# Designing a minibinder for an IS200/IS605 family transposase

The target is an IS200/IS605 family transposase from Bacteroidales.

Target sequence: MSKTKCLIHLVFATKSRKTTILMPRKAELYNYIFGILKNNNCFVHRINGMSDHVHILFDLNPSIALADIVKAIKRCSTLWLKGNGIFPYFEGWQEGYYAVSVGPDGLNACRQYIVNQEKHHSTSSFIDEIKDLILHSNLQWYSKDWE

Starting binder sequence: DRRERENIEQIRRLARKYGLSESQERQLIELYRHRDAEFTMEQIEAFVEAHLPAADHEAVYDLLLEIFQQ

Co-folded model of the target and the binder:
């Protein structure tokens, strides 16, 4: 059997970064996303986020394109949330996403970063966070991508 | 079912290996039984942080996460 480790840090935001994914029911959304990933034979290390964005650390099934799993998460969770109404102001996800591969030695640091989202955002915004992530990954920053 | 019984047995072996009490072992098994109904990653982290030495946190978290996703 092939041995693969395709560890991905995925981040995406609500449309217009609206603060719509609220406590206490945001965990139901994370359980739904977990189910999508598990059903596609991805291994989930951590899901967390704030009212305007989600972070996911997972091992990507090498038989599935990254873009296809992201599309499945966004489309299926949008239909699910609109069908059940638990976040009545949710209008969908913003187009686009941030995704980078993480080396095996970076797993625990990335997981702790995701665990500590509430602490991190007690004094900083998502737009500041995503800008820093993009720049530290040597990607081009365009503020319009996250408006 | 057979997979669930095997996973619970793995949790019991983990509990003995790391010196968890019978009460703590039951907590883990109860958490495992509800893994499909609610997202439990925060609960695994809280359990590990509360009941194990810092040196064991990463290893036990990883083991539990594997068991919970089998």
């Amino acid at each position: 059997m092939s041995k693969t480790k395709c560890l991905i840090h995925l981040v995406f935001a609500t449309k217009s970064r609206k603060t719509t994914i609220l406590m206490p029911r945001k965990a139901e959304l994370y359980n739904y996303i977990f189910g999508i990933l598990k059903n596609n034979n991805c291994f989930v290390h951590r899901i967390n986020g704030m009212s305007d964005h989600v972070h996911i650390l997972f091992d990507l099934n090498p038989s599935i394109a990254l873009a296809d799993i992201v599309k499945a998460i966004k489309r299926c969770s949008t239909l699910w949330l609109k069908g059940n109404g638990i976040f009545p102001y949710f209008e969908g996800w913003q187009e686009g996403y941030y995704a980078v591969s993480v080396g095996p030695d970076g797993l625990n640091a990335c997981r702790q970063y995701i665990v500590n989202q509430e602490k991190h955002h007690s004094t900083s915004s998502f737009i500041d966070e995503i800008k820093d992530l993009i720049l530290h990954s040597n990607l081009q920053w365009y503020s319009k991508d996250w408006e | 079912d057979r997979r669930e019984r095997e996973n619970i047995e793995q949790i019991r072996r983990l509990a003995r290996k790391y010196g968890l009490s019978e009460s703590q072992e039951r907590q883990l098994i109860e958490l495992y039984r509800h893994r499909d109904a609610e997202f439990t990653m925060e609960q695994i982290e809280a359990f590990v942080e509360a009941h194990l030495p810092a040196a064991d946190h990463e290893a036990v978290y990883d083991l539990l996460l594997e068991i919970f996703q089998q």

All structures and outcomes here are computed predictions, and none has been tested by experiment.

## 1. F39W

Binder F39 sits in a loop and rests against target Y30, N31, F34 and I47. Does F39W sacrifice predicted binding strength?

No, predicted strength is about the same. W39 only grazes target N31, which suggests that the original ring's contacts are not essential. The starting design remains the parent sequence, the best so far and the basis for the next mutant.

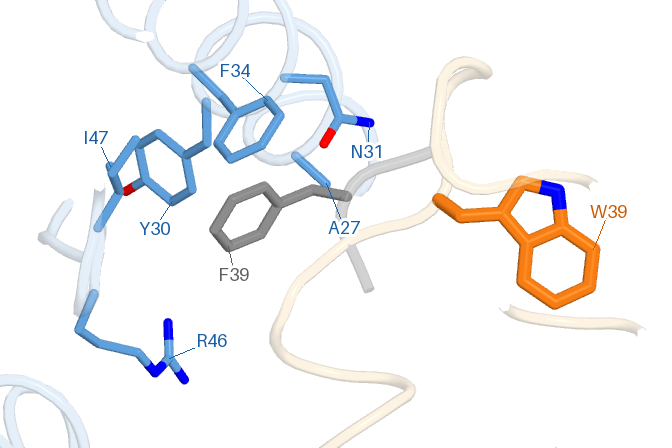
F39W is shown near target Y30, N31, F34 and I47, with the old side chain gray, the new one orange and target residues blue. Here and below, any dashes link polar atoms that lie close in one sampled model; the text follows the consensus of the predictions, so the two can differ.

## 2. F39Q/M41G/E42R

Just past binder F39, in helix 3, M41 nestles against target F34, V44, H45 and R46, while binder E42 brushes target R46 and N48. Is F39Q/M41G/E42R predicted to hold the target more firmly than the parent sequence does?

No, far less firmly, and no reliable bound arrangement emerges. Glycine removes a hydrophobic side chain and can destabilize a helix, a plausible cause, but the other mutations may contribute.

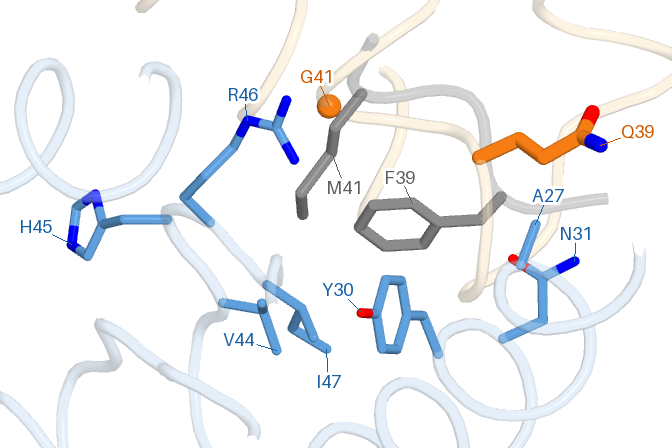
M41G and F39Q are overlaid on the parent's pose near target Y30, N31, V44 and H45.

## 3. E45D/E66F/Q69A

Binder E45 forms a salt bridge with target R46 and touches target V115. In helix 4, binder E66 meets target F43, and binder Q69 lies against target F34, F43 and V44, hydrogen bonding to the V44 backbone. Does E45D/E66F/Q69A help or hurt predicted binding?

It hurts badly, leaving the binder's placement uncertain. Alanine cannot make glutamine's hydrogen bond, which may matter, though this mutant does not isolate that loss.

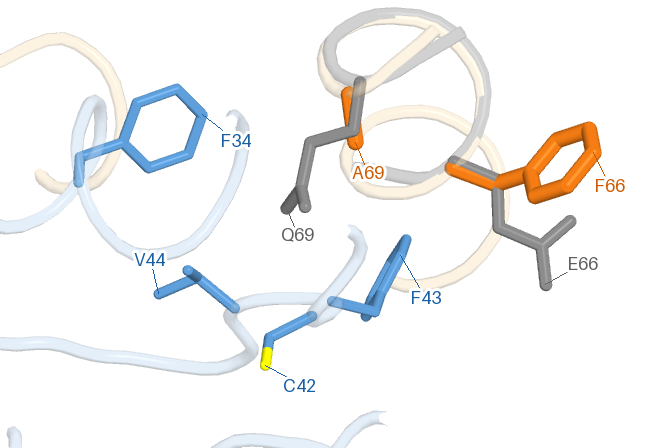
Q69A and E66F are overlaid on the parent's pose beside target F34, F43 and V44.

## 4. M41D

Binder M41, lying between target F34 and the target strand from V44 to R46, now changes alone. Is M41D expected to be a better binder than the parent sequence?

No, it is predicted to be much poorer, with no dependable pose. Aspartate is short and charged, so it probably leaves the space unfilled while paying a heavy price to shed water.

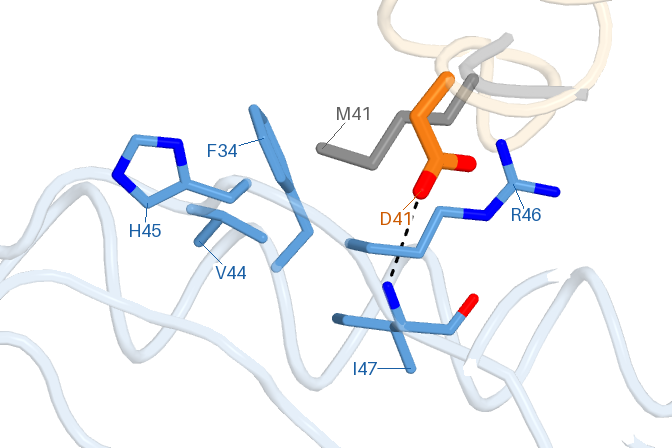
M41D is shown with target F34, V44, H45 and R46.

## 5. F39I

F39I puts a branched aliphatic side chain in place of the binder ring that meets target Y30, N31, F34 and I47. Does it sacrifice modelled binding strength?

No, modelled strength is roughly preserved, and the parent sequence stays. I39 leans on target A27, while binder M41 trades target H45 for I47. Together with F39W, this suggests that position 39 tolerates different hydrophobic shapes.

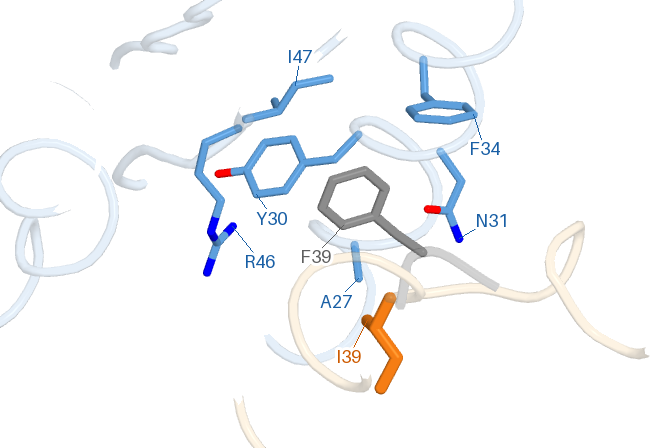
F39I is shown near target A27, Y30, N31 and F34.

## 6. Y61W/E66D/Q69V

Binder Y61 hydrogen bonds to the backbone of target H45 and rests on target R111. Binder E66 touches target F43, and binder Q69 bonds to the target V44 backbone. Does Y61W/E66D/Q69V give a firmer predicted grip?

No, a far weaker one, and the binder cannot be placed with confidence. Losing the tyrosine hydroxyl and the glutamine amide could detach helix 4 from the target strand, but their effects cannot be separated here.

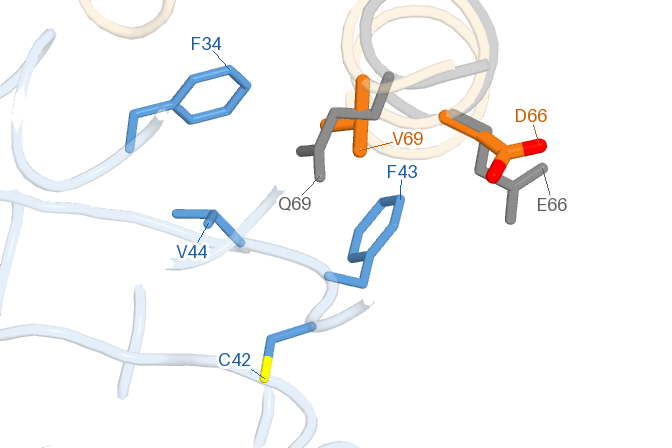
Q69V and E66D are overlaid on the parent's pose near target F34, F43 and V44.

## 7. E66M

Binder E66 holds a charged side chain against the ring of target F43. Does E66M help or hurt computed binding?

It helps, and E66M joins the parent sequence. M66 only skims target F43, so the contacts do not explain the gain. Removing a charge beside a hydrophobic surface may be the benefit.

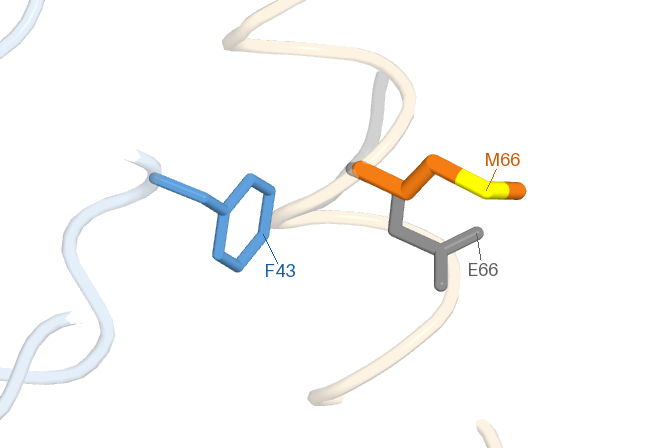
E66M is shown beside target F43.

## 8. E58M

Binder E58, earlier in helix 4, lies against target N108. Is E58M predicted to be a better binder than the new parent sequence?

No, a poorer one. M58 still meets target N108, and a backbone hydrogen bond to target N31 shifts from binder F39 to binder D36. The cost may come from removing a negative charge near target R111.

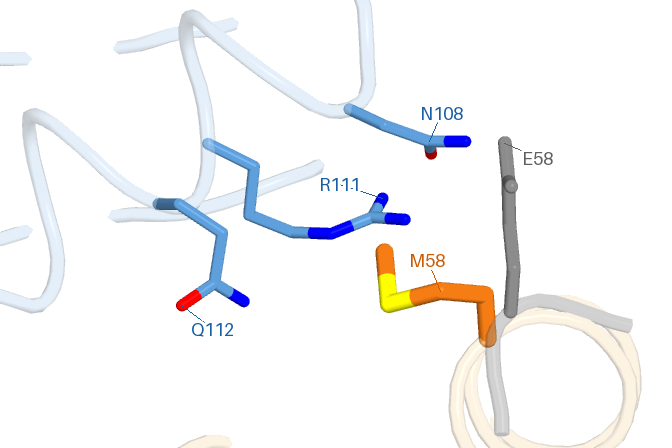
E58M is shown with target N108, R111 and Q112.

## 9. Q69N

Binder Q69 reaches among target F34, F43 and V44 to bond with the V44 backbone. Q69N keeps the amide but shortens the side chain by one carbon. Does it sacrifice predicted binding strength?

Yes, a great deal, and no convincing pose remains. A backbone partner has little freedom to move, so the amide probably needs glutamine's full reach.

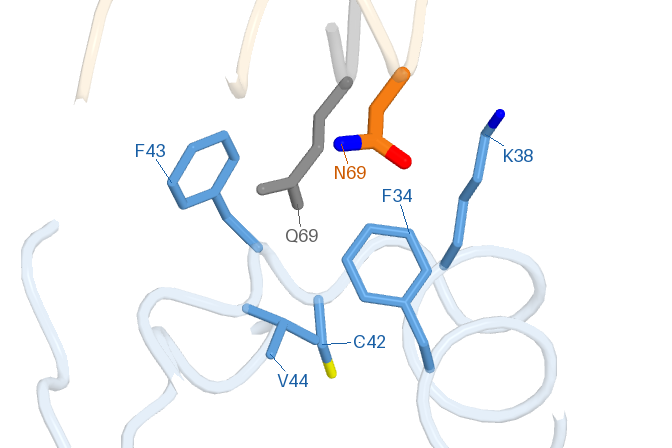
Q69N is shown among target F34, K38, F43 and V44.

## 10. E38N/E45V/Q69F

Binder loop residue E38 grazes target N31, binder E45 pairs with target R46, and binder Q69 bonds to target V44. Is E38N/E45V/Q69F expected to bind more firmly than the parent sequence?

No, much less firmly, with its position unresolved. Valine cannot form the salt bridge, nor phenylalanine the hydrogen bond, and either loss could contribute.

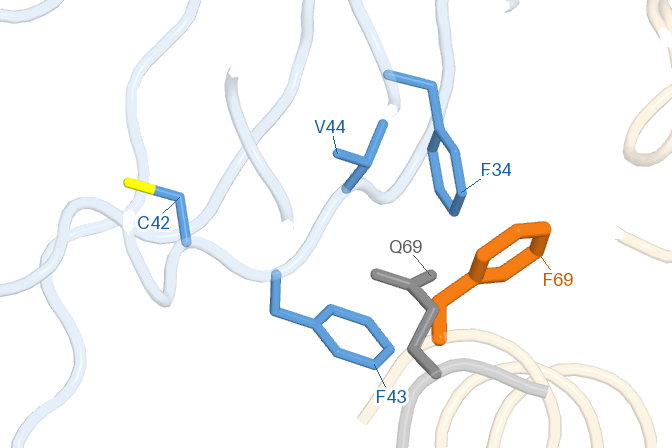
Q69F is overlaid on the parent's pose beside target F34, F43 and V44.

## 11. E42K/E58K/Y61I

In the current parent sequence, E42 forms a salt bridge with target R46, E58 meets target N108, and Y61 lightly touches target R111. Does E42K/E58K/Y61I help or hurt modelled binding?

It hurts severely, and no trustworthy complex results. The new lysines may repel target R46 and R111, although losing the tyrosine could also matter.

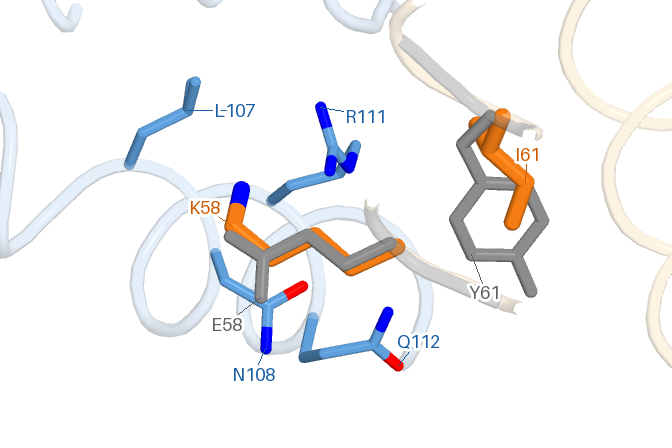
E58K and Y61I are overlaid on the parent's pose near target N108 and R111.

## 12. Q69H

Q69H puts a polar ring where the binder's glutamine touches target F34 and F43 and bonds to the target V44 backbone. Is this predicted to make a better binder?

No, a far poorer one, without a well-defined pose. Histidine can form hydrogen bonds, so the site seems to need glutamine's geometry as well as its polarity.

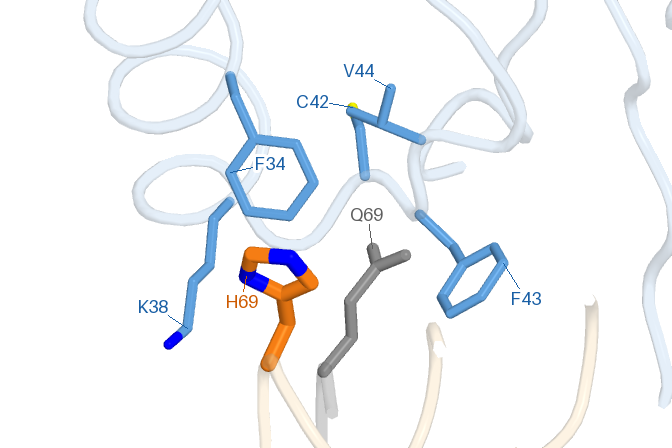
Q69H is shown among target F34, K38, F43 and V44.

## 13. E38D/L65K/Q69K

Binder L65, in helix 4, sits against target F43 and H45, a turn from binder Q69 and its bond to target V44. Binder E38 brushes target N31. Does E38D/L65K/Q69K sacrifice computed binding strength?

Yes, heavily, and the binder finds no reliable seat. Losing Q69 could be enough, and a charge at position 65 probably suits the neighboring aromatic surface poorly.

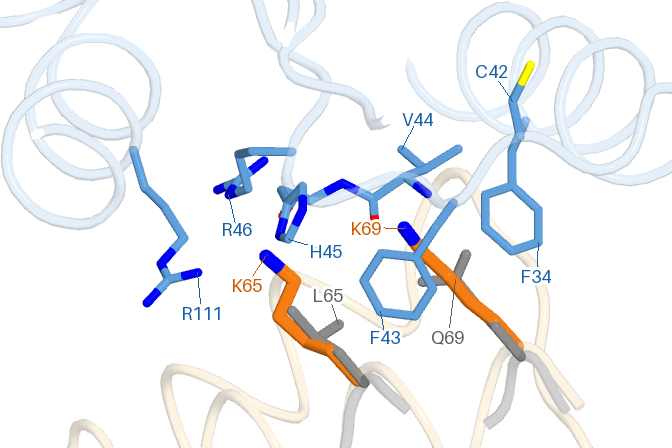
Q69K and L65K are overlaid on the parent's pose near target F34, F43, V44 and H45.

## 14. E58L

E58L replaces the binder glutamate beside target N108 with a helix-friendly hydrophobic residue. Is the target predicted to be held more firmly?

No, less firmly. L58 keeps the contact with target N108, as methionine does, which suggests that packing alone cannot replace the acidic group in these polar surroundings.

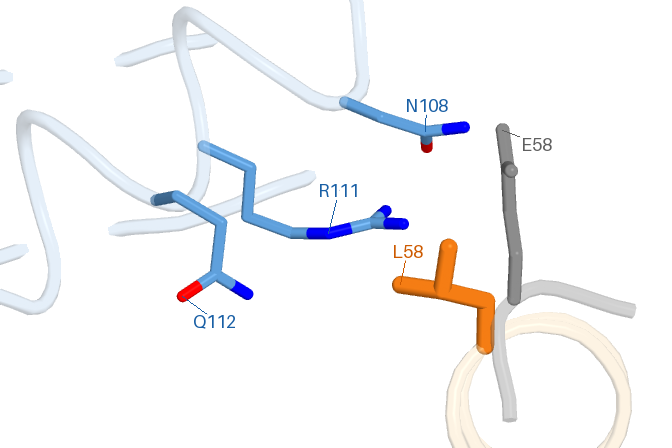
E58L is shown with target N108, R111 and Q112.

## 15. A37K

Binder A37, in helix 2, has no consistent contact with the target. Does A37K help or hurt predicted binding?

It helps, and the parent sequence now carries A37K/E66M. K37 just reaches target N31, while binder F39 gains contact with target A27 and loses its backbone hydrogen bond to target N31. The loop may settle differently, but these shifts do not clearly explain the gain.

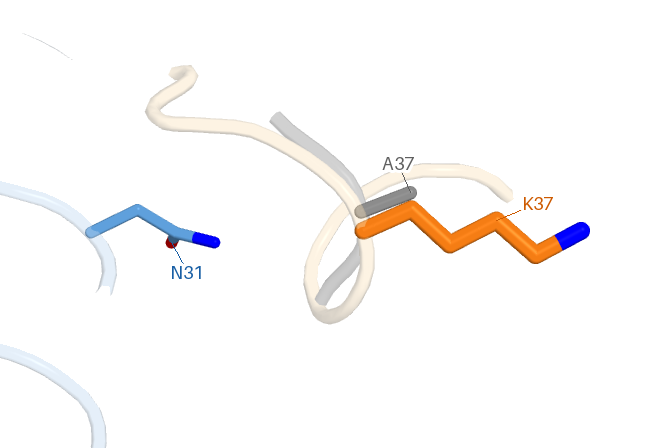
A37K is shown beside target N31.

## 16. D36Y/E42D/E45D

Binder D36, in helix 2, forms a salt bridge with target K38. Binder E42 and E45 both pair with target R46, and E45 also packs against it. Is D36Y/E42D/E45D expected to be a better binder than the parent sequence?

Yes, it is predicted to be better, and all three mutations are carried forward. Y36 rests on target F34 and makes a backbone hydrogen bond to target N31, while both aspartates keep their salt bridges. Target K38 now meets binder Q69 and is no longer close to the like charge of binder R35. Added aromatic packing and reduced repulsion are plausible reasons, but no single mutation can take the credit.

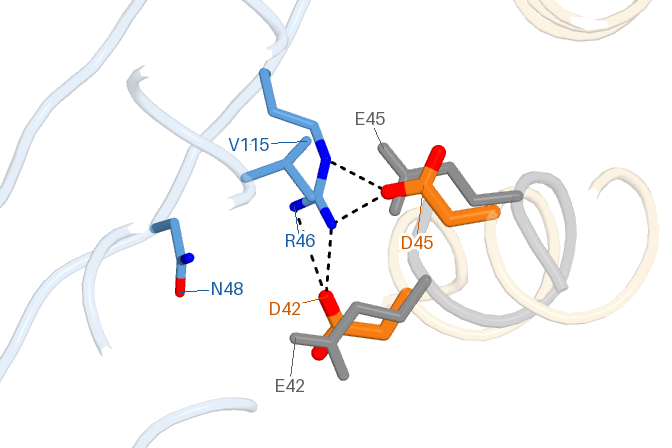
E45D and E42D are shown with target R46, N48 and V115.

## 17. Q24E

Binder Q24 lies in helix 2 and makes no lasting target contact. Does Q24E sacrifice predicted binding strength?

No, it stays about level, and the parent sequence is unchanged. E24 makes no steady contact either, so its charge is probably too remote to matter.

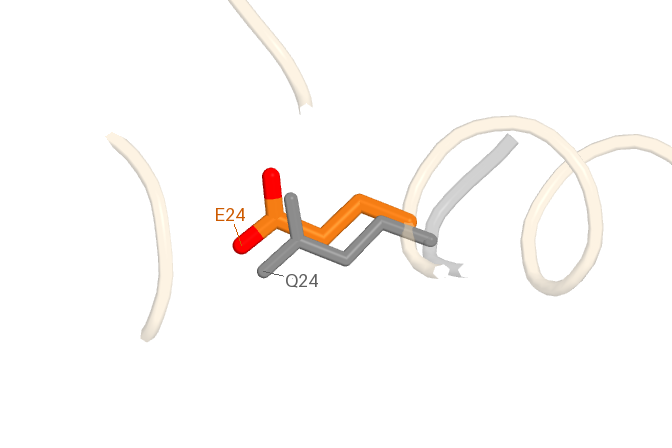
Q24E is shown with no target residue close enough to draw.

## 18. T40P/Q43Y/E58D

Binder T40 and Q43, in helix 3, have no regular target partners, while binder E58 touches target N108. Does T40P/Q43Y/E58D give a firmer modelled hold?

No, a looser one. D58 keeps its contact and adds a hydrogen bond to target N108 and a salt bridge to target R111. Binder P40 meets target F34, and binder Y43 finds no partner. However, binder Y36 loses target N31 and F34, and binder Q69 loses its packing against target K38. Proline may reshape the neighboring loop at a cost that outweighs the gains, though it is not tested alone.

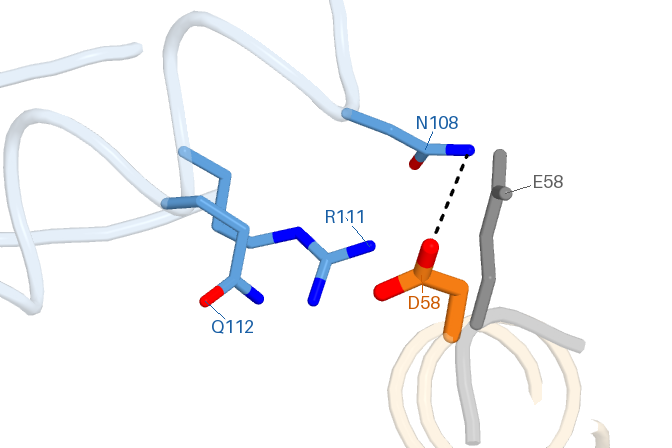
E58D is shown with target N108, R111 and Q112.

## 19. Q24E/T40P/E58D

Binder Q24 and T40 lack steady target contacts, and binder E58 rests on target N108. Does Q24E/T40P/E58D help or hurt predicted binding?

It hurts greatly. D58 again bonds to target N108 and R111, while binder E24 and P40 have no stable partners. Binder Y36 again loses target N31 and F34. Binder F39 takes up those contacts and leaves target A27, and binder M41 gains target I47. The repeated loss at Y36 casts suspicion on proline, but E58D is also in both mutants, and the contacts do not explain why this one fares so badly.

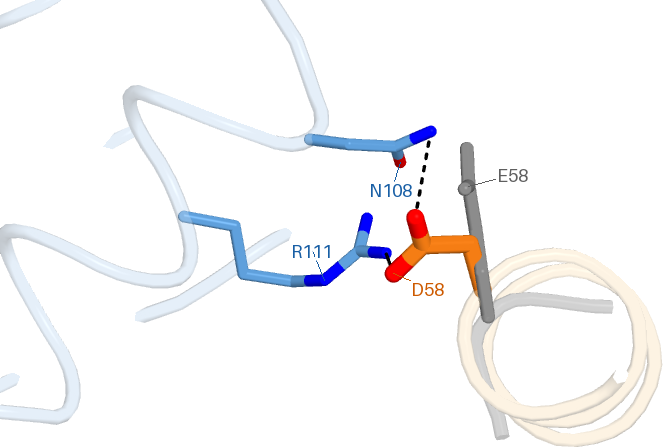
E58D is shown with target N108 and R111.

## The best design

The best design is mutant 16, which carries D36Y/A37K/E42D/E45D/E66M. It is predicted to bind far better than the starting design, and its interface is modelled with confidence.

Final binder sequence: DRRERENIEQIRRLARKYGLSESQERQLIELYRHRYKEFTMDQIDAFVEAHLPAADHEAVYDLLLMIFQQ

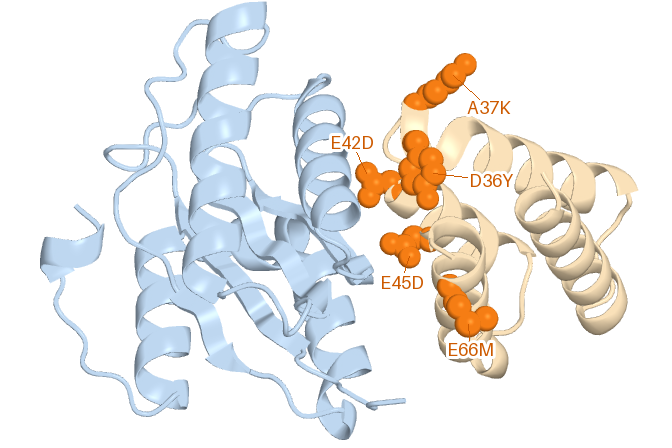
The final complex is shown with the target pale blue, the binder pale orange and the side chains that differ from the start as orange spheres.

## What this target wants from a binder

The predictions favor a binder anchored on target F34 and the target strand from F43 to I47. Binder Q69 is the clearest requirement: it bonds to the target V44 backbone, and even asparagine or histidine brings a large predicted loss. Binder M41 appears to need a hydrophobic side chain, since aspartate there is just as poorly tolerated. Binder Y61 and L65 line the same strand and seem worth keeping, though neither is changed alone.

Around this center, the predictions favor acidic binder residues at 42 and 45, facing target R46, and at 62, facing target R111. At binder position 58, glutamate does better than methionine or leucine. Binder position 39 accepts phenylalanine, tryptophan or isoleucine. Binder M66 and K37 each improve predicted binding despite little direct contact, and binder Y36 covers target F34 as part of a favorable combination.

The predictions argue against replacing binder Q69 or putting a negative charge at position 41. Less certainly, because the evidence comes from combined mutations, they also discourage positive charges facing the target's arginines, lysine at binder position 65, and T40P together with E58D.